Designing a minibinder against a transglycosylase SLT domain

The binder covers a mostly helical surface of a transglycosylase SLT domain-containing protein from Kosmotoga pacifica, where hydrophobic side chains lie among charged and polar ones. It is a 71-residue minibinder and makes most of its contacts through its first helix. All structures and outcomes here are computed, and none has been measured in an experiment.

Target sequence: MVRQDQIREWVQKVIVKPQPDADLMIAIATVESSLNPVAYNERTKAAGLFQLTPICLKDLRERFALPTDPFDPKQAAKSATVYVSWLMKQFPEDLTLVLASWNWRIENVRKWLKGEKELPEETRNFVHRVLSEWEKLKKEKEE

Starting binder sequence: SIRERFSRAYLSTDLELSYQMQRLNEMEAEAKASGASGKRLRKIQKGKAIVRKMQKQLKELKAAFDAAMAQ

Predicted structure:
Amino acid sequence: MVRQDQIREWVQKVIVKPQPDADLMIAIATVESSLNPVAYNERTKAAGLFQLTPICLKDLRERFALPTDPFDPKQAAKSATVYVSWLMKQFPEDLTLVLASWNWRIENVRKWLKGEKELPEETRNFVHRVLSEWEKLKKEKEE
Amino acid sequence: SIRERFSRAYLSTDLELSYQMQRLNEMEAEAKASGASGKRLRKIQKGKAIVRKMQKQLKELKAAFDAAMAQ
């Protein structure tokens, strides 16, 4: 499995603004794959450390010029960091919406905010699990 | 918009209540593992009942809001 300090190093080297908290990115990877760089979901085709889907990989390639091997954990961490940074620009000061958009795509979150779609229980649970993991990581540093 | 403000507040509240329930479940597991008194366990259970009631009230508020917005 990938170590948390490896992810922290890779995330901190990505030059983006805003810069996602490295522990938040570790929390996302933990919830997505349990830090398993070869995790694969046959139903969704979500792959690797950050469970990048074909739709996300296409967007990374086309929007950010980041062709990404989702099974290369360093590439996955760099690309996920860039993507989360972009989501943070779309929802300033609202990490709940950033995380919902990571899991369910920003287009669906925008429709939900307009009352055109219902928020899936799976997406709500994802946001809860990431925030809980992130808080746990912060407490471990204080000890 | 009023819909957007409600949706953000609803999700934020829902997540907070879920976090409080998670903490209470963790406290209960730790208390059981350490052999805590029945009094302490009943106190934790009362806390969980309060959170469940608040979760139910939040869902009822959303249903009322959705009905009002449909008019």

Each mutant is built on the working design, the best so far, and is compared with it. All substitutions fall in the binder's first helix, and every residue numbered above 90 belongs to the target.

1. What comes of changing glutamate 4 to leucine? The mutant is far inferior by the score. Glu4 rests against the target's Leu113, and with leucine there the binder has no reliable placement. Pairing two leucines looks reasonable, so this contact does not explain the result; the position may need a polar side chain.

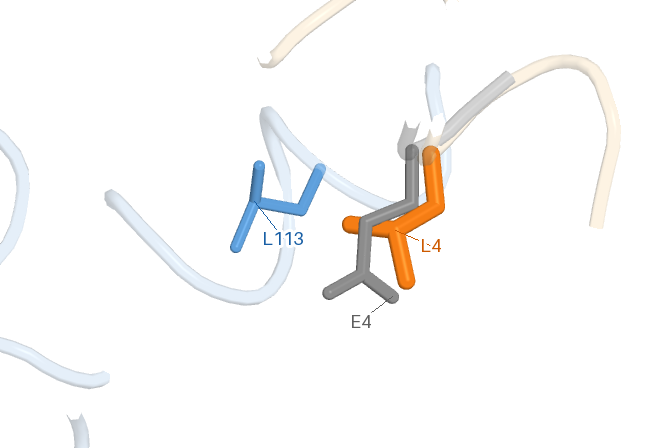
Glutamate 4 to leucine beside Leu113, with the old side chain gray, the new one orange and target residues blue. Only one of the repeated predictions is pictured each time, with dashes for its possible hydrogen bonds; the discussion ignores those that don't recur across predictions.

2. How does the binder fare with arginine 3 to asparagine and glutamine 22 to aspartate? The pair is predicted to weaken binding. Position 3 loses its faint contact with the target. Gln22 hydrogen-bonds to the target's His128 and Ser132, whereas Asp22 keeps His128, gives up Ser132 and forms a salt bridge with Arg124. The binder shifts, gaining some contacts but losing those of Ser7 with Trp112, Leu11 with Thr96 and Glu4 with Leu113, which may outweigh the gains.

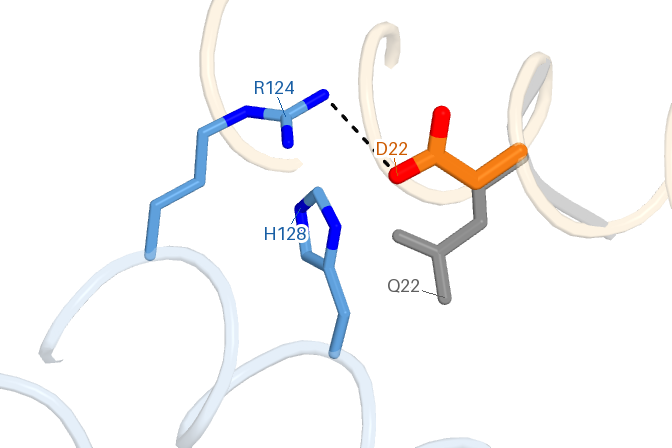
Glutamine 22 to aspartate near Arg124 and His128, with the old binder laid onto the new pose.

3. What follows from serine 7 to tyrosine together with arginine 8 to tyrosine? Predicted binding is much weaker, and no dependable complex emerges. Ser7 lies against the target's Trp112, while Arg8 forms a salt bridge with Asp94 and leans on Leu97. Either the bulky rings or the lost charge pair could be responsible.

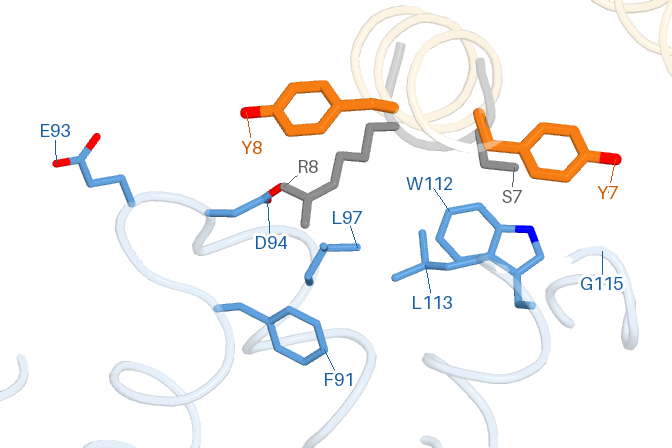
Serine 7 and arginine 8 to tyrosine, laid onto the earlier pose near Asp94, Leu97, Trp112 and Leu113.

4. And serine 7 to lysine alone? This mutant is superior by the score and becomes the working design. Serine reaches only the target's Trp112, but lysine lies along both Trp112 and Leu113, and the binder's Arg3 now settles against Lys114. The long, flexible chain probably covers this hydrophobic surface better than a short one.

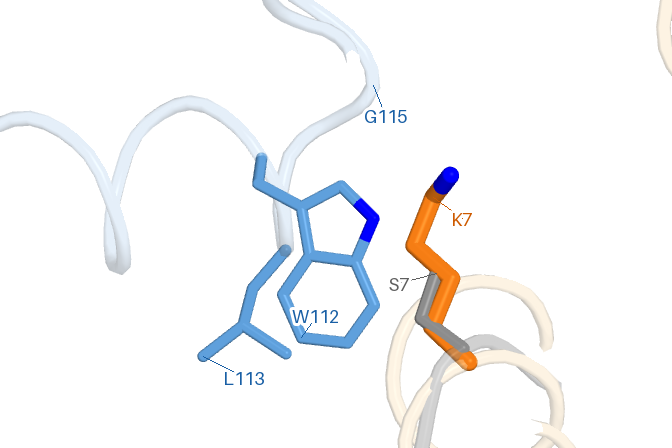
Serine 7 to lysine beside Trp112, Leu113 and Gly115.

5. What is the effect of leucine 15 to phenylalanine? It is predicted to weaken binding greatly. Leu15 sits among the target's Thr96, Arg124, Val127 and His128, and the mutant cannot be placed with confidence. A rigid ring is probably too large, or the wrong shape, for that space.

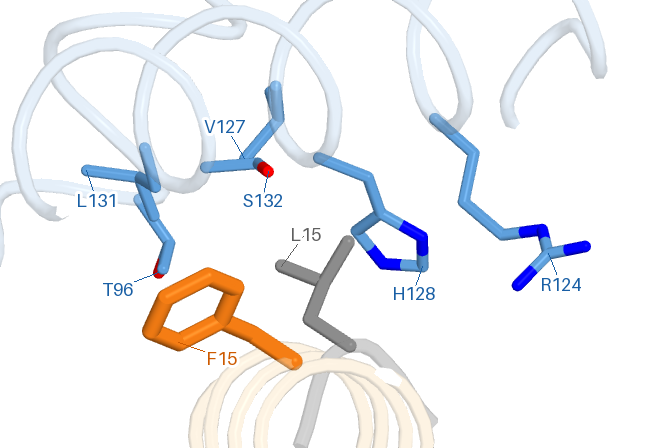
Leucine 15 to phenylalanine among Thr96, Arg124, Val127, His128 and Leu131.

6. How do leucine 11 to phenylalanine and serine 12 to arginine compare? They are predicted to strengthen binding, and both are carried forward. Leu11 touches the target's Thr96, Trp112 and Leu119; Phe11 keeps these and adds Leu97, Ala100, Arg124 and Val127. Ser12 has no lasting contact, and Arg12 only grazes Glu93, Asp94 and Thr96. The binder's Asp14 loses a backbone hydrogen bond to Arg124. Better filling of a hydrophobic pocket is a plausible reason for the gain, though the two substitutions are not separated.

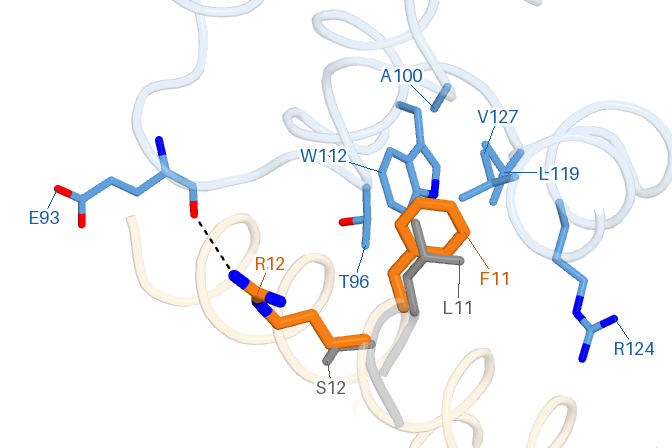
Leucine 11 to phenylalanine and serine 12 to arginine, with Glu93, Thr96, Ala100, Trp112, Leu119 and Val127.

7. What happens with tyrosine 19 to leucine and glutamine 22 to glutamate? The mutant is superior by the score and takes over as the working design. Tyr19 lies on the target's Ser132 and Glu135, whereas Leu19 meets His128, Leu131 and Ser132. Glu22 keeps the hydrogen bond to Ser132 but lets go of His128. The binder's Leu15 also gains Leu131, and its Arg23 trades an unfavorable approach to Lys139 for a salt bridge with Glu135. Better packing and charge pairing may both contribute.

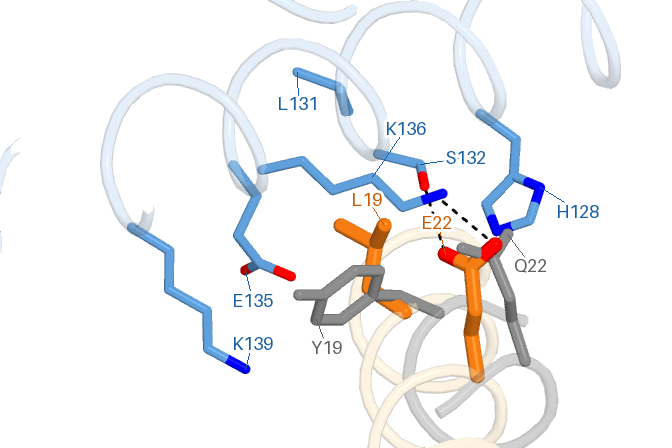
Tyrosine 19 to leucine and glutamine 22 to glutamate, with His128, Leu131, Ser132, Glu135 and Lys139.

8. Where does arginine 12 to valine lead? The score is about the same, so arginine stays. In the working design, Arg12 now forms a salt bridge with the target's Asp94 and rests on Thr96; valine keeps only Thr96. That bridge seems dispensable, which hints that Phe11 supplies most of the gain in mutant 6.

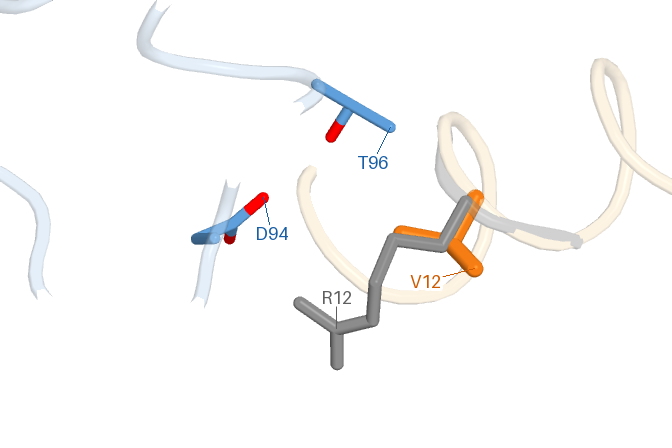
Arginine 12 to valine beside Asp94 and Thr96.

9. What do arginine 3 to serine and phenylalanine 11 to tryptophan do? Together they are far inferior by the score, leaving the binding pose uncertain. Arg3 merely brushes the target's Leu113, Lys114 and Gly115, while Phe11 is enclosed by Trp112 and its hydrophobic neighbors. Overfilling that pocket with the larger ring is the likelier explanation, although neither substitution is tried alone.

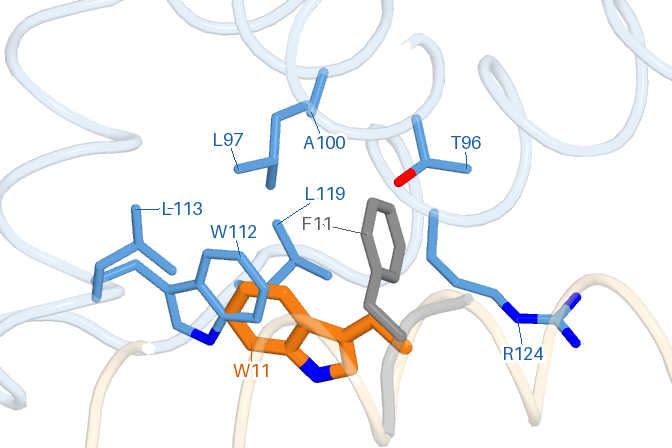
Phenylalanine 11 to tryptophan, laid onto the earlier pose among Thr96, Leu97, Ala100, Trp112 and Leu119.

10. How about glutamate 4 to glutamine with leucine 15 to isoleucine? Predicted binding is essentially unchanged, and neither is kept. Gln4 rests on the target's Leu113 as glutamate does, suggesting that polarity matters here more than charge. Ile15 retains Thr96, Val127 and His128 and exchanges Leu131 for Arg124. A hydrophobic side chain of leucine's size appears to serve equally well.

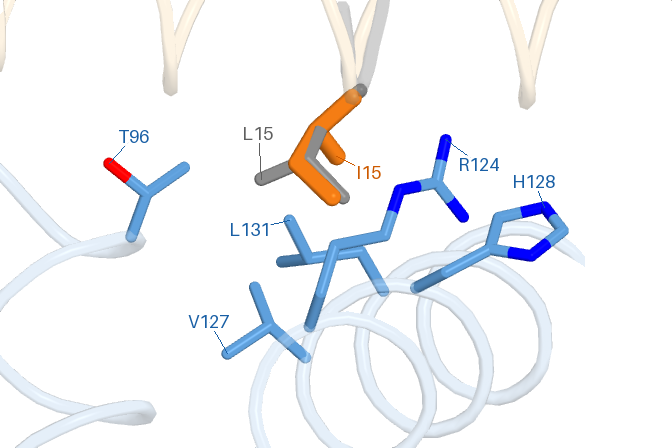
Leucine 15 to isoleucine among Thr96, Arg124, Val127, His128 and Leu131.

11. What results from leucine 15 to lysine and leucine 19 to serine? The pair is predicted to weaken binding severely, and no trustworthy pose is found. Both leucines cover the target's His128 and Leu131. Lysine would bring a charge into that close packing, and serine would leave part of it bare, so either could do the damage.

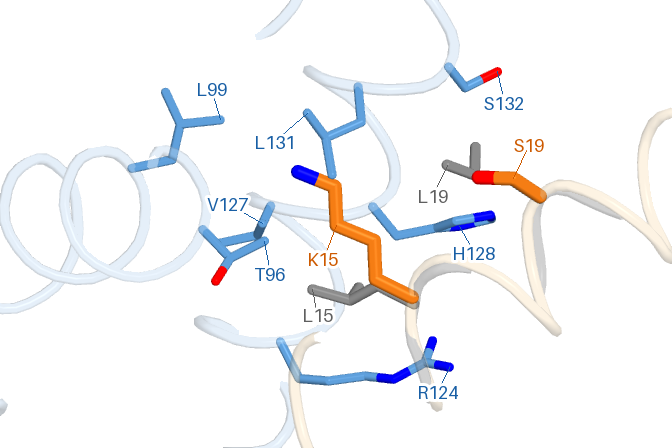
Leucine 15 to lysine and leucine 19 to serine, laid onto the earlier pose near Val127, His128, Leu131 and Ser132.

12. What does lysine 7 to methionine change? The mutant is level with the working design by the score, and lysine remains. Met7 keeps the target's Trp112 but not Leu113, while the binder's Arg3 gains contact with Gly115. Chain length against Trp112 therefore seems more important than either the positive charge or the reach to Leu113.

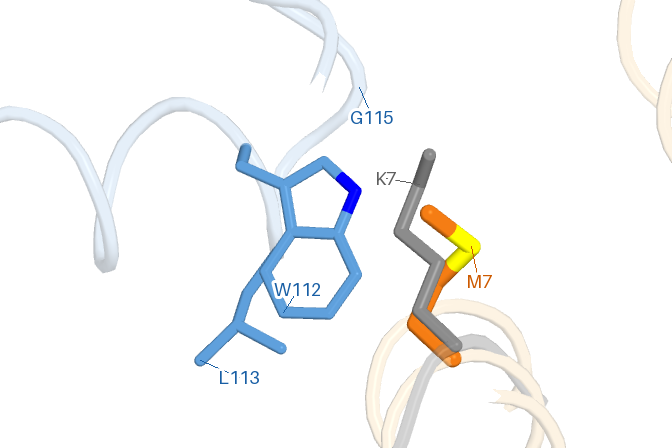
Lysine 7 to methionine beside Trp112, Leu113 and Gly115.

13. How does leucine 15 to asparagine turn out? It is far inferior by the score. Asn15 still meets the target's Thr96 and Leu131 but loses Val127 and His128. The binder's Phe11 and Ser18 both lose Arg124, and Ser18 leaves His128, though Glu22 gains a hydrogen bond there. Asparagine is near leucine in size, so its polar amide probably suits this hydrophobic site poorly.

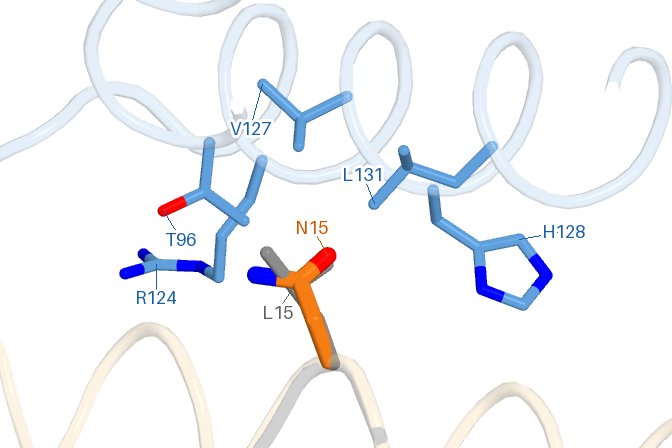
Leucine 15 to asparagine among Thr96, Arg124, Val127, His128 and Leu131.

14. What is the outcome of arginine 3 to lysine with lysine 7 to serine? They are predicted to weaken binding. Position 3 remains in only faint contact, while Ser7 keeps the target's Trp112 and loses Leu113. The binder's Arg23 also stops packing against Glu135. Since this reverses the substitution in mutant 4, the shorter side chain at position 7 is the probable cause.

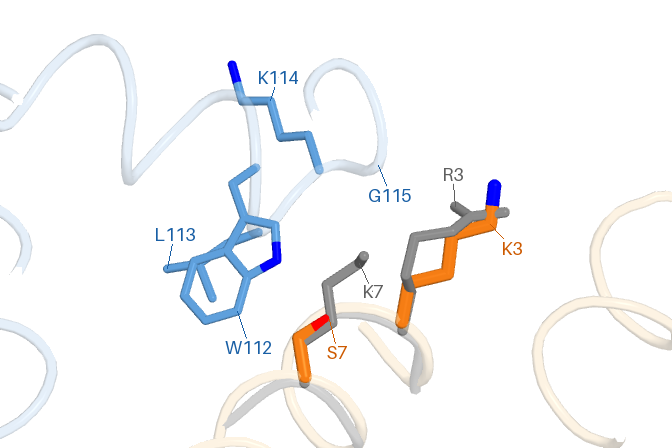
Arginine 3 to lysine and lysine 7 to serine, with Trp112, Leu113, Lys114 and Gly115.

15. What about glutamate 4 to tyrosine and phenylalanine 11 to glutamate? By the score this mutant is greatly inferior, with no credible placement on the target. Glu11 would put a charge where the ring nestles among the target's Leu97, Ala100, Trp112 and Val127, which should be costly. Tyr4 may add to the loss, as leucine also fares badly in that spot beside Leu113.

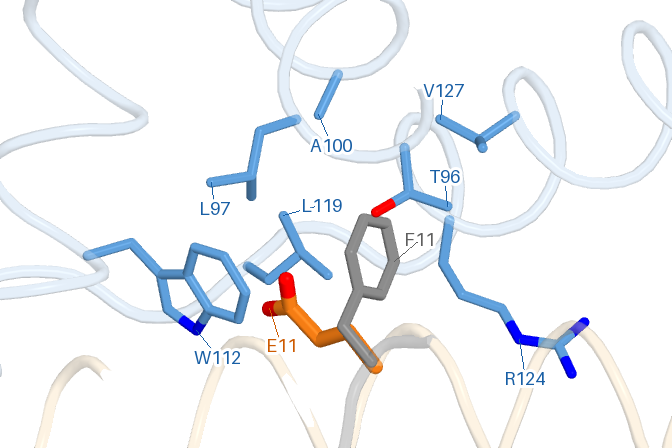
Phenylalanine 11 to glutamate, laid onto the earlier pose among Leu97, Ala100, Trp112, Leu119 and Val127.

16. How do glutamate 22 to methionine and arginine 23 to tyrosine perform? The mutant is inferior by the score. Met22 touches the target's Ser132 without glutamate's hydrogen bond. Tyr23 gives up arginine's packing and salt bridge with Glu135 and only skims Lys139, and the binder's Ser18 loses His128. This end of the site seems to favor polar partners, though each substitution's share is unknown.

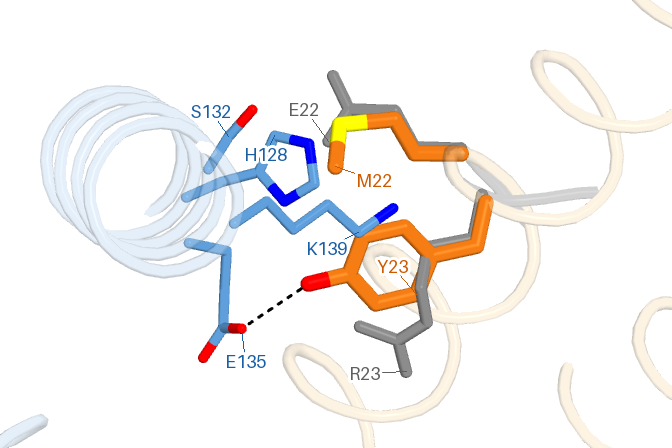
Glutamate 22 to methionine and arginine 23 to tyrosine, with His128, Ser132, Glu135 and Lys139.

17. What does arginine 3 to asparagine do by itself? It leaves predicted binding about the same and is not adopted. Both side chains make only glancing contact with the target's Leu113 and Lys114. The binder's Lys7 gains a hydrogen bond to the Trp112 backbone, while Arg23 loses its packing on Glu135. This points to Asp22 as the problem in mutant 2, although the surrounding design differs.

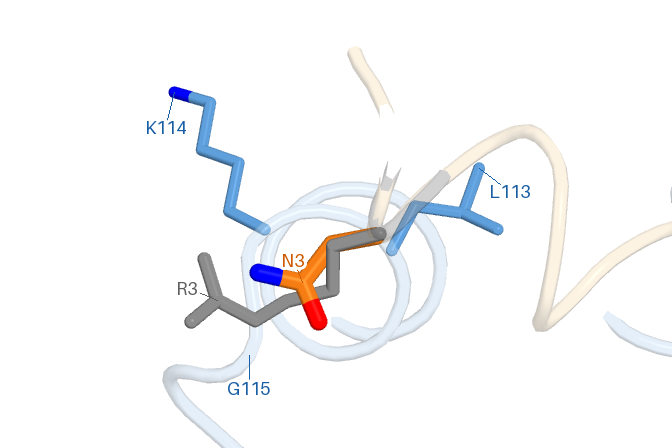
Arginine 3 to asparagine near Leu113, Lys114 and Gly115.

18. How does leucine 15 to phenylalanine fare now that Phe11 and Leu19 flank it? It is predicted to weaken binding sharply, again with no reliable pose. Leu15 here fits against the target's Thr96, Val127, His128 and Leu131. The same result with different neighbors suggests that the target itself leaves too little room for the ring.

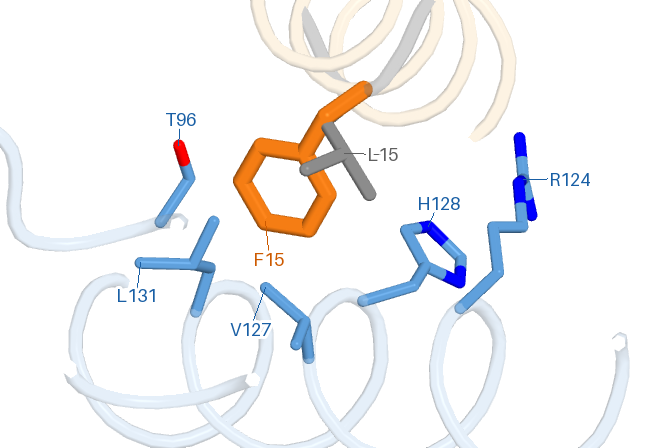
Leucine 15 to phenylalanine, laid onto the earlier pose among Thr96, Val127, His128 and Leu131.

The best design overall is mutant 7, which carries Lys7, Phe11, Arg12, Leu19 and Glu22. It is far superior to the starting binder by the score, and its interface is predicted with confidence.

Final binder sequence: SIRERFKRAYFRTDLELSLQMERLNEMEAEAKASGASGKRLRKIQKGKAIVRKMQKQLKELKAAFDAAMAQ

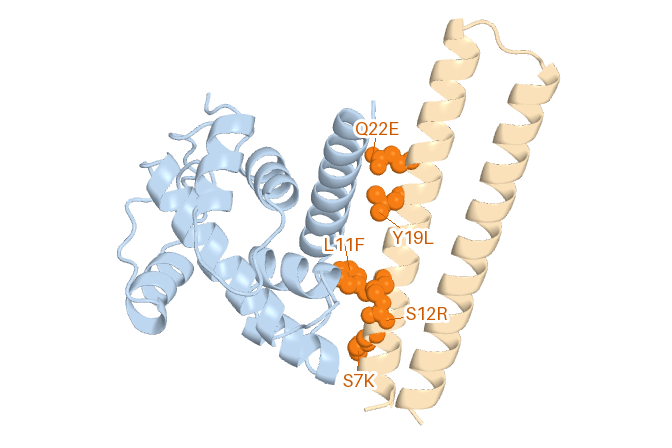
The final complex, with the target pale blue, the binder pale orange and side chains that differ from the start as orange spheres.

The predictions favor a helix that presents a well-fitted hydrophobic stripe at positions 11, 15 and 19. Phenylalanine suits position 11, in the pocket lined by the target's Leu97, Ala100, Trp112, Leu119 and Val127; mutants with tryptophan or glutamate there fare badly, though each carries a second substitution. Position 15 calls for leucine or isoleucine, with aromatic and polar side chains best avoided. Leucine at position 19 extends the stripe over the target's His128 and Leu131.

Around this stripe, the predictions favor a long, flexible side chain such as lysine or methionine at position 7 against the target's Trp112, and glutamate or glutamine rather than a hydrophobic residue at position 4. The best design also pairs the binder's Arg8 with Asp94, Asp14 and Ser18 with Arg124, Glu22 with Ser132, and Arg23 with Glu135. These polar contacts look worth keeping, though none is tested alone, while positions 3 and 12 appear to allow more freedom.